Mutating a nanobody against a bacterial DUF4402 domain

The nanobody covers a patch of strands and loops on a bacterial DUF4402 domain-containing protein. This surface includes a pair of neighbouring acidic residues, a glycine-rich stretch of accessible backbone, and nonpolar spots formed by leucine, valine and proline. All structures and binding effects described here come from computation, not experiment.

Target sequence: MDVRFRVDESLVLQIETPVVDLGMIDPISKEMERRSAIMLTVFANTDWELVVKPSDDFISQNGDVIPINRLSLRVNGEDYVKMERDGVPLLKGGTTPEEGVPVNIDLRLKLTWDDVAGSYSTTLTFTLMRL

Starting nanobody: QVQLQESGGGLVQAGGSLRLSCTVSGRIRSTITMGWFRQAAGKGREFVAAMFWINGGTYHTDSVKGRFTISKDSAKNTMYLQMNSLKPEDTAVYYCAHSRFLGTYMREEKVDNWGQGTQVTVSS

A model of the two together, with the target as the first chain:
């Protein structure tokens, strides 16, 4: 008598912070840091990679541009990594603990005096990919 | 860039205990998996235990479950393997392993850095 079964793959990205508003930033400060700006959890029973990609540079209501590489991300207190238009890898792994792998992201934004005043935004897309 | 140094190996009678240490130096990160492997004479290197460093999640292979306990001292950047109820089949060179590939279980091909190993010999 054979006993056969298949375990389904599970790959879940839980996002706890859908919107990040850094508020009003005075360019004289040159830099803004927001700790724990983005909080995610990865659950997996297969090999995975977590990546992030921006929709564009920061674009103002008037079409002014701040390059996306002014934004840096720090995962779980490690080194800051500059964002790139094509995205950046964040983490990779295999089977997670039952409570998941926490991903706490600090953001750092650099401004210059030459940046045009305005309201800027972008959309960050986090993708959890099977390897 | 990451260096691992094992210590605590030696000769012990069956039923005895040893505690292995692995000190991590160089560029130390928290979002890693640390683990122990062992290699008996004439055999391949096999997984023993792993710890997900940031939150302490652990996994032990079945043959050591209940007898071996992986732990850490984050202030000292040191991982431990407490080995109790030792058996002659536990005789091997024990290696500390470090990986940026996260998970409760380590595969040898995913290990980024190895220690030099420490000999554990269990006599009957």

Numbering runs sequentially along each chain and follows no antibody scheme. Mutations are always in the nanobody, whose binding loops are CDR1, CDR2 and CDR3. Each mutant is compared with the baseline, the best design up to that point.

Q: In CDR1, R27 and R29 form salt bridges to target D79, and R29 also pairs with target E78. In CDR3, G103 grazes target T95. What do R27H, R29N and G103Y do together?

A: They are predicted to diminish binding greatly. The mutant cannot be placed reliably on the target, so its contacts are unknown. Lost charge pairing or crowding by the tyrosine could be responsible.

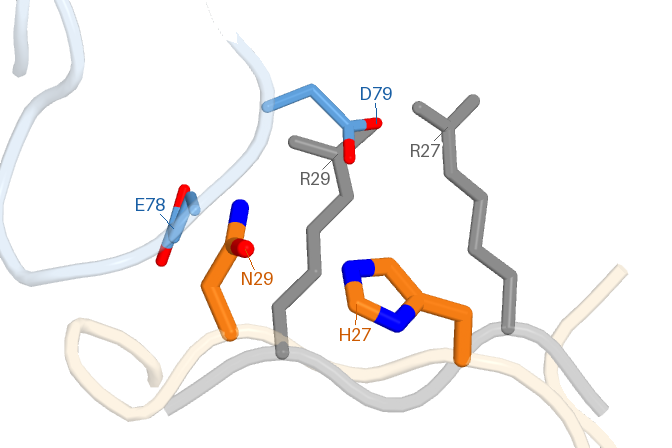
R29N and R27H overlaid on the baseline pose near target E78 and D79, with old side chains gray, new ones orange and target residues blue. These views use one predicted model apiece and draw its polar contacts as dashes; some don't hold up in repeat predictions, and the text doesn't count them.

Q: I54 in CDR2 rests against target N76 and P102. In CDR3, L102 lies on target L91 and makes backbone hydrogen bonds with target K92 and G94, while R107 pairs with target D47. How does the combination I54L, L102I and R107L fare?

A: A large drop in binding is predicted, and no dependable pose emerges. Leucine cannot keep the salt bridge, and isoleucine branches closer to the backbone than leucine does, but these effects cannot be separated.

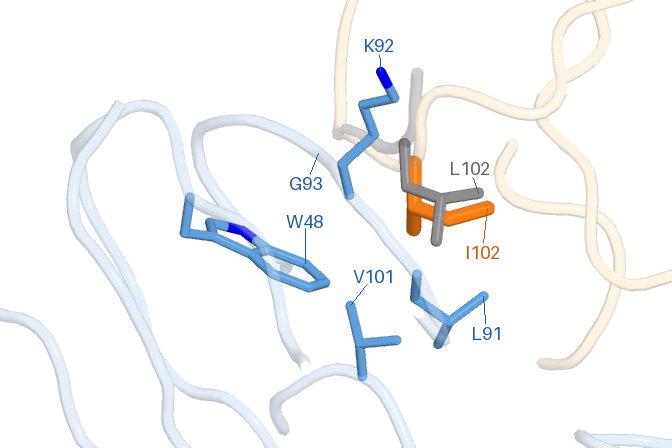
L102I beside target W48, L91, K92, G93 and V101.

Q: What happens with L102F alone, which puts an aromatic ring in place of the leucine lying on target L91?

A: This mutation is predicted to diminish binding sharply, leaving the complex uncertain. The ring may be too bulky for a position whose backbone must sit close to target K92 and G94.

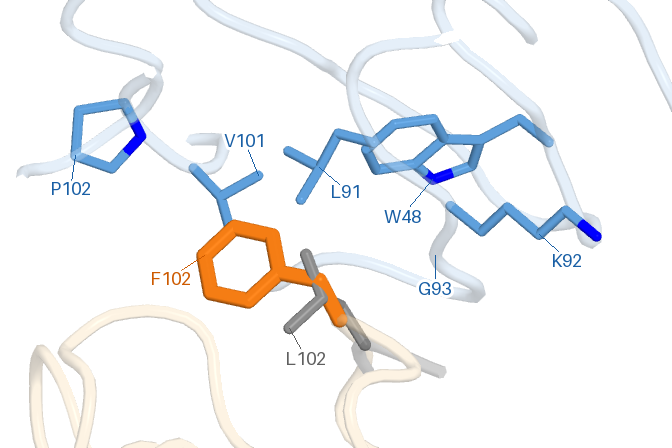
L102F among target W48, L91, K92, G93, V101 and P102.

Q: In CDR3, R100 forms a salt bridge with target E78, and F101 lies across target D47, K92, G93 and G94. What follows from R100P and F101L, along with I54V beside target N76 and P102?

A: Predicted binding is greatly diminished, with no trustworthy pose. Proline removes a charge and constrains the backbone, while the other mutations shrink nonpolar side chains. Any of them could contribute.

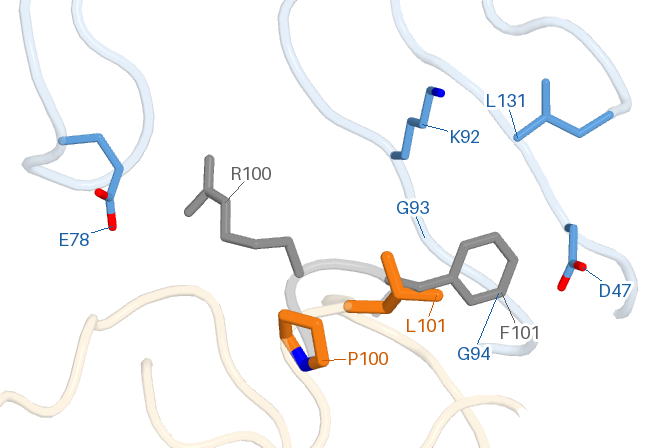
F101L and R100P near target D47, E78, K92, G93, G94 and L131.

Q: L102S makes the side chain on target L91 small and polar. What is the effect?

A: Serine is predicted to diminish binding severely, and the binding arrangement is unresolved. Since phenylalanine also fares badly, the position probably needs both the nonpolar surface and the particular shape of leucine.

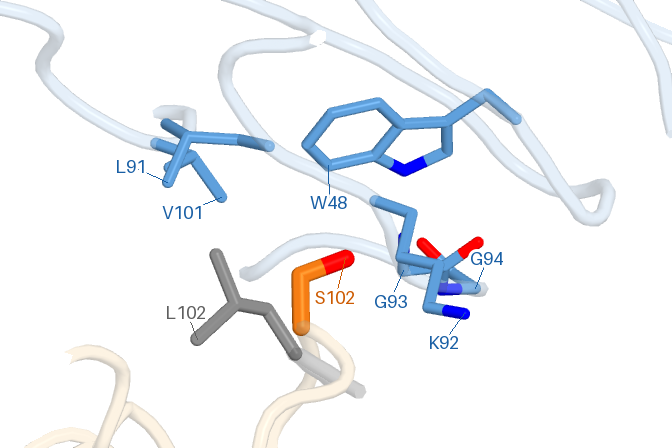
L102S overlaid on the baseline pose, with target W48, L91, K92, G93, G94 and V101.

Q: G103 has only a glancing contact with target T95. What does adding an amide side chain through G103N do?

A: It is predicted to diminish binding by a wide margin. The model gives no reliable pose, and the glycine's faint contact does not explain so large an effect.

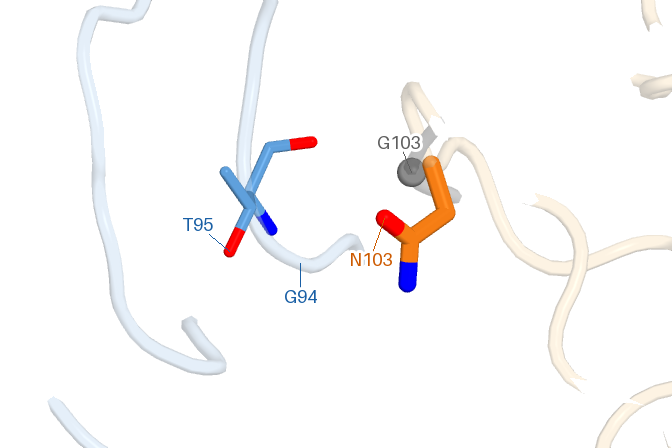
G103N next to target G94 and T95.

Q: R27 and R29 face the target's acidic pair, E78 and D79, while F52 in CDR2 covers target P97, V101 and P102. What comes of R27Y, R29Y and F52Y?

A: The tyrosines are predicted to diminish binding heavily, and their placement is uncertain. The mutant gives up positive charges and brings a hydroxyl to a nonpolar spot, either of which might be costly.

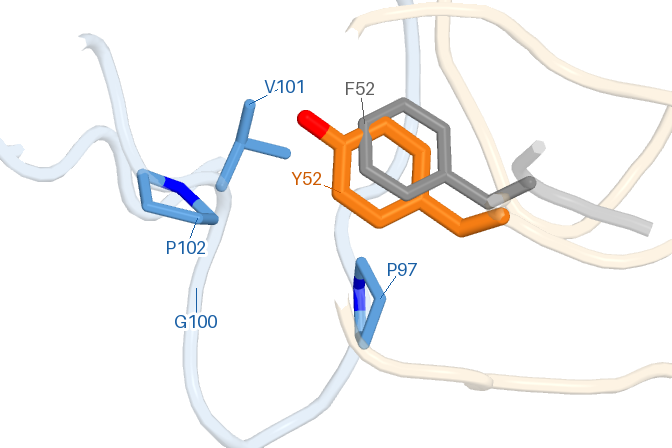
F52Y with target P97, G100, V101 and P102.

Q: T31 in CDR1 hydrogen-bonds to target N76 and E78 and touches target L91. How does T31N compare?

A: It is predicted to boost binding greatly and becomes the baseline. N31 keeps those interactions, fits against target N76 and E78, and adds a hydrogen bond to the backbone of target V75. The longer amide, both donor and acceptor, probably reaches partners that threonine cannot.

Elsewhere, nanobody S30 gains a backbone hydrogen bond to target E78, and nanobody Y59 and T104 meet target P97 and T96, respectively. R29 loses its salt bridge to target E78.

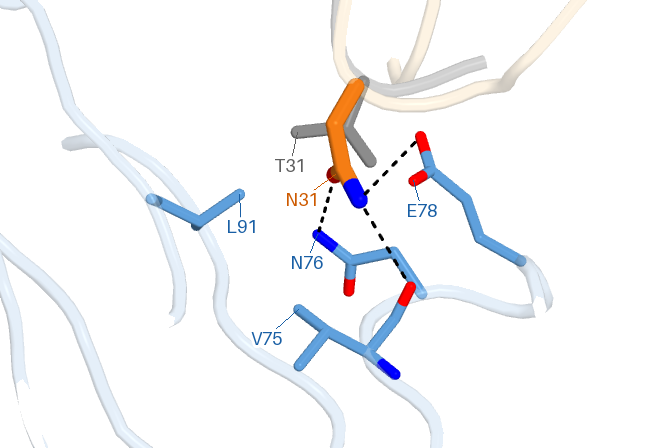
T31N among target V75, N76, E78 and L91.

Q: F101 spans target D47 and the stretch from K92 to G94, and R107 pairs with target D47. What results from F101I with R107Y?

A: The pair is predicted to diminish binding substantially, with no credible pose. A flat ring may suit this glycine-rich surface better than a branched chain, though the missing salt bridge could equally be the cause.

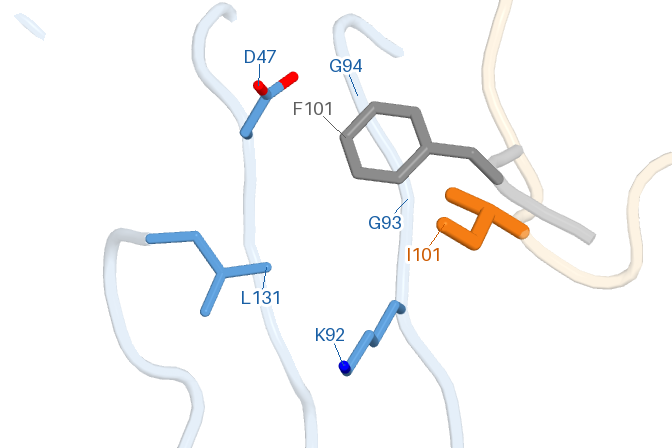
F101I near target D47, K92, G93, G94 and L131.

Q: F52 now contacts target P97 and V101, while L102 still sits on target L91 and bonds to the target backbone. What about F52H plus L102W?

A: Here the prediction is for much diminished binding and an ill-defined complex. Tryptophan may crowd the site, as suspected for L102F, but the more polar histidine could share the blame.

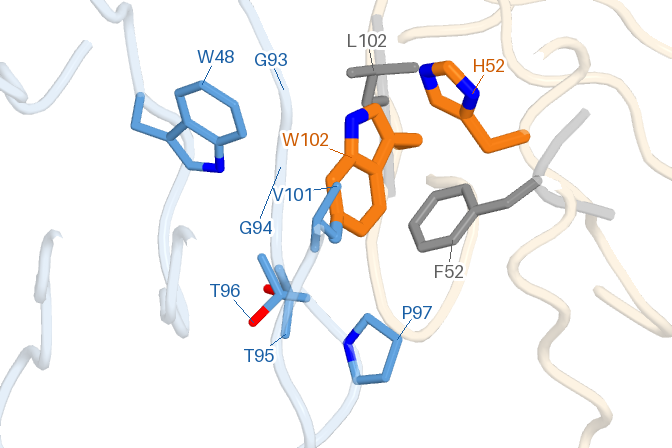
L102W and F52H with target W48, G93, G94, T95, T96, P97 and V101.

Q: R29 leans on target E78, F52 touches target P97 and V101, and Y105 in CDR3 has no lasting target contact. How do R29F, F52L and Y105K change things?

A: Together they are predicted to boost binding, and all are carried into the baseline. F29 stays against target E78, L52 keeps target P97, and K105 makes no persistent contact. Nanobody I54 and N55 gain contact with target P102, while Y59 and T104 lose theirs with target P97 and T96. The smaller leucine may let CDR2 settle differently, but no single mutation can be credited.

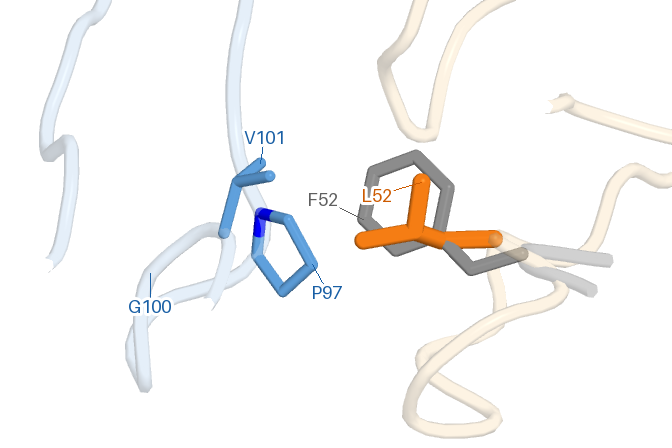
F52L beside target P97, G100 and V101.

Q: T104 in CDR3 forms a backbone hydrogen bond with target T95 and touches target P97. What does T104L do?

A: Predicted binding is essentially unchanged, so the baseline stays. Leucine preserves both interactions, probably because the hydrogen bond needs only backbone and either side chain can reach the proline.

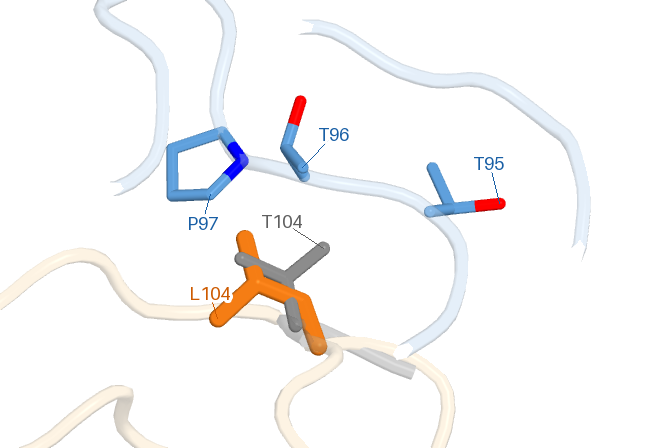
T104L alongside target T95, T96 and P97.

Q: G57 in CDR2 brushes target E99, and K110 in CDR3 brushes target D47. What happens when G57N and K110R accompany L102A, which shortens the side chain on target L91?

A: This mutant is predicted to diminish binding markedly and lacks a reliable pose. Losing leucine's bulk is a plausible cause, given L102S, although the other mutations are untested alone.

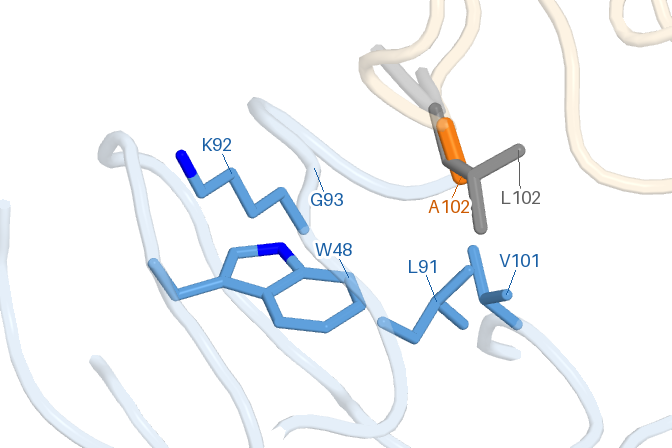
L102A with target W48, L91, K92, G93 and V101.

Q: G103 skims target T95, and T104 meets target T95 and P97. What is the result of G103D with T104L?

A: A boost in binding is predicted, and both mutations join the baseline. D103 rests on target G94 and hydrogen-bonds to the backbone of target T95, while L104 keeps the threonine's contacts. Nanobody K105 now touches target T95, and F101 loses target G94.

Because T104L alone was neutral, the gain probably comes from the aspartate, alone or helped by leucine. Its new hydrogen bond may outweigh repulsion from nearby target D47. The contacts do not explain why the similar asparagine fared so poorly in the starting design.

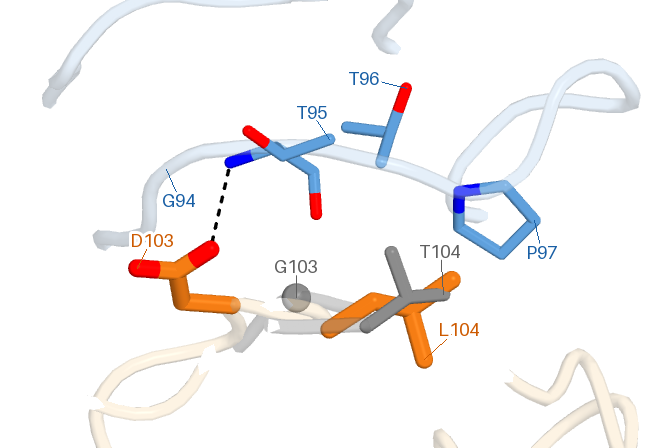
T104L and G103D along target G94, T95, T96 and P97.

Q: R27 pairs with target D79, N31 hydrogen-bonds to target V75, N76 and E78, and L104 meets target T95 and P97. What do R27L, N31F and L104V bring?

A: They are predicted to diminish binding, and the baseline stands. L27 has no stable contact. F31 touches target V75, N76, L91, V101 and V103 but loses the asparagine's hydrogen bonds, and nanobody S30 and I54 lose interactions with target N76. V104 keeps the leucine's contacts and, like D103, now lies against target T95. The added nonpolar contact apparently cannot repay the lost polar interactions.

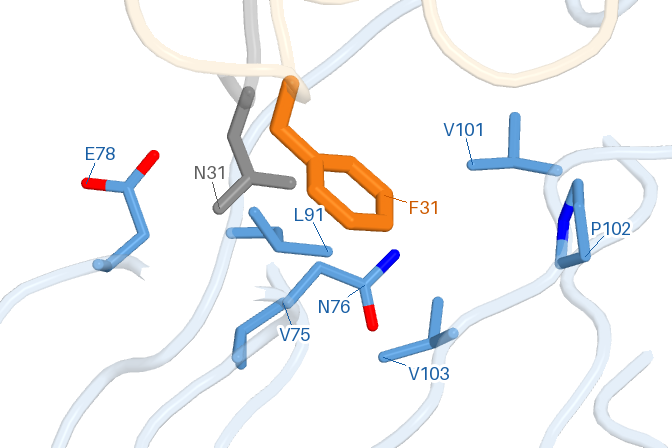
N31F among target V75, N76, E78, L91, V101, P102 and V103.

The best design overall carries R29F, T31N, F52L, G103D, T104L and Y105K. It is predicted to bind far better than the start, with a confidently modelled interface.

Final nanobody: QVQLQESGGGLVQAGGSLRLSCTVSGRIFSNITMGWFRQAAGKGREFVAAMLWINGGTYHTDSVKGRFTISKDSAKNTMYLQMNSLKPEDTAVYYCAHSRFLDLKMREEKVDNWGQGTQVTVSS

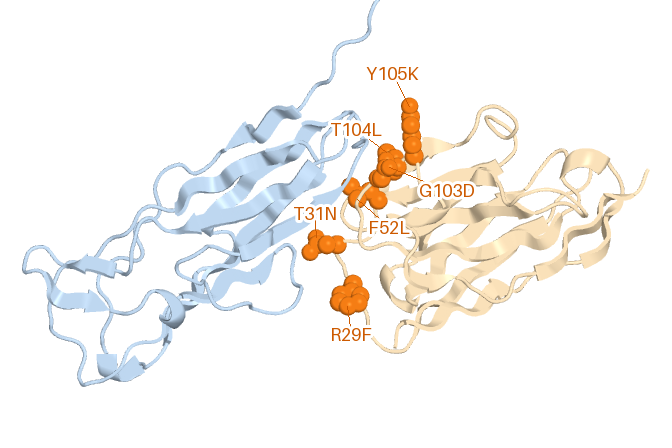
The whole final complex, with the target pale blue, the nanobody pale orange and side chains that differ from the start as orange spheres.

For this target, the predictions favor hydrogen bonding from CDR1, above all asparagine at nanobody position 31 facing target V75, N76 and E78. In CDR3 they favor leucine at 102, against target W48 and L91, with backbone bonds from positions 102 and 104 to target K92, G94 and T95. Aspartate suits position 103, at least beside L104, and position 104 accepts threonine or leucine.

The best design also keeps nanobody R27, R100 and R107 opposite target D79, E78 and D47, F101 over the glycine-rich stretch, and nonpolar L52 and I54 over the target's prolines. These positions changed only in combinations, so their individual needs are less certain. The predictions argue against replacing L102 with anything larger or smaller, against asparagine at 103, and, more tentatively, against trading salt bridges and the hydrogen bonds at 31 for nonpolar bulk.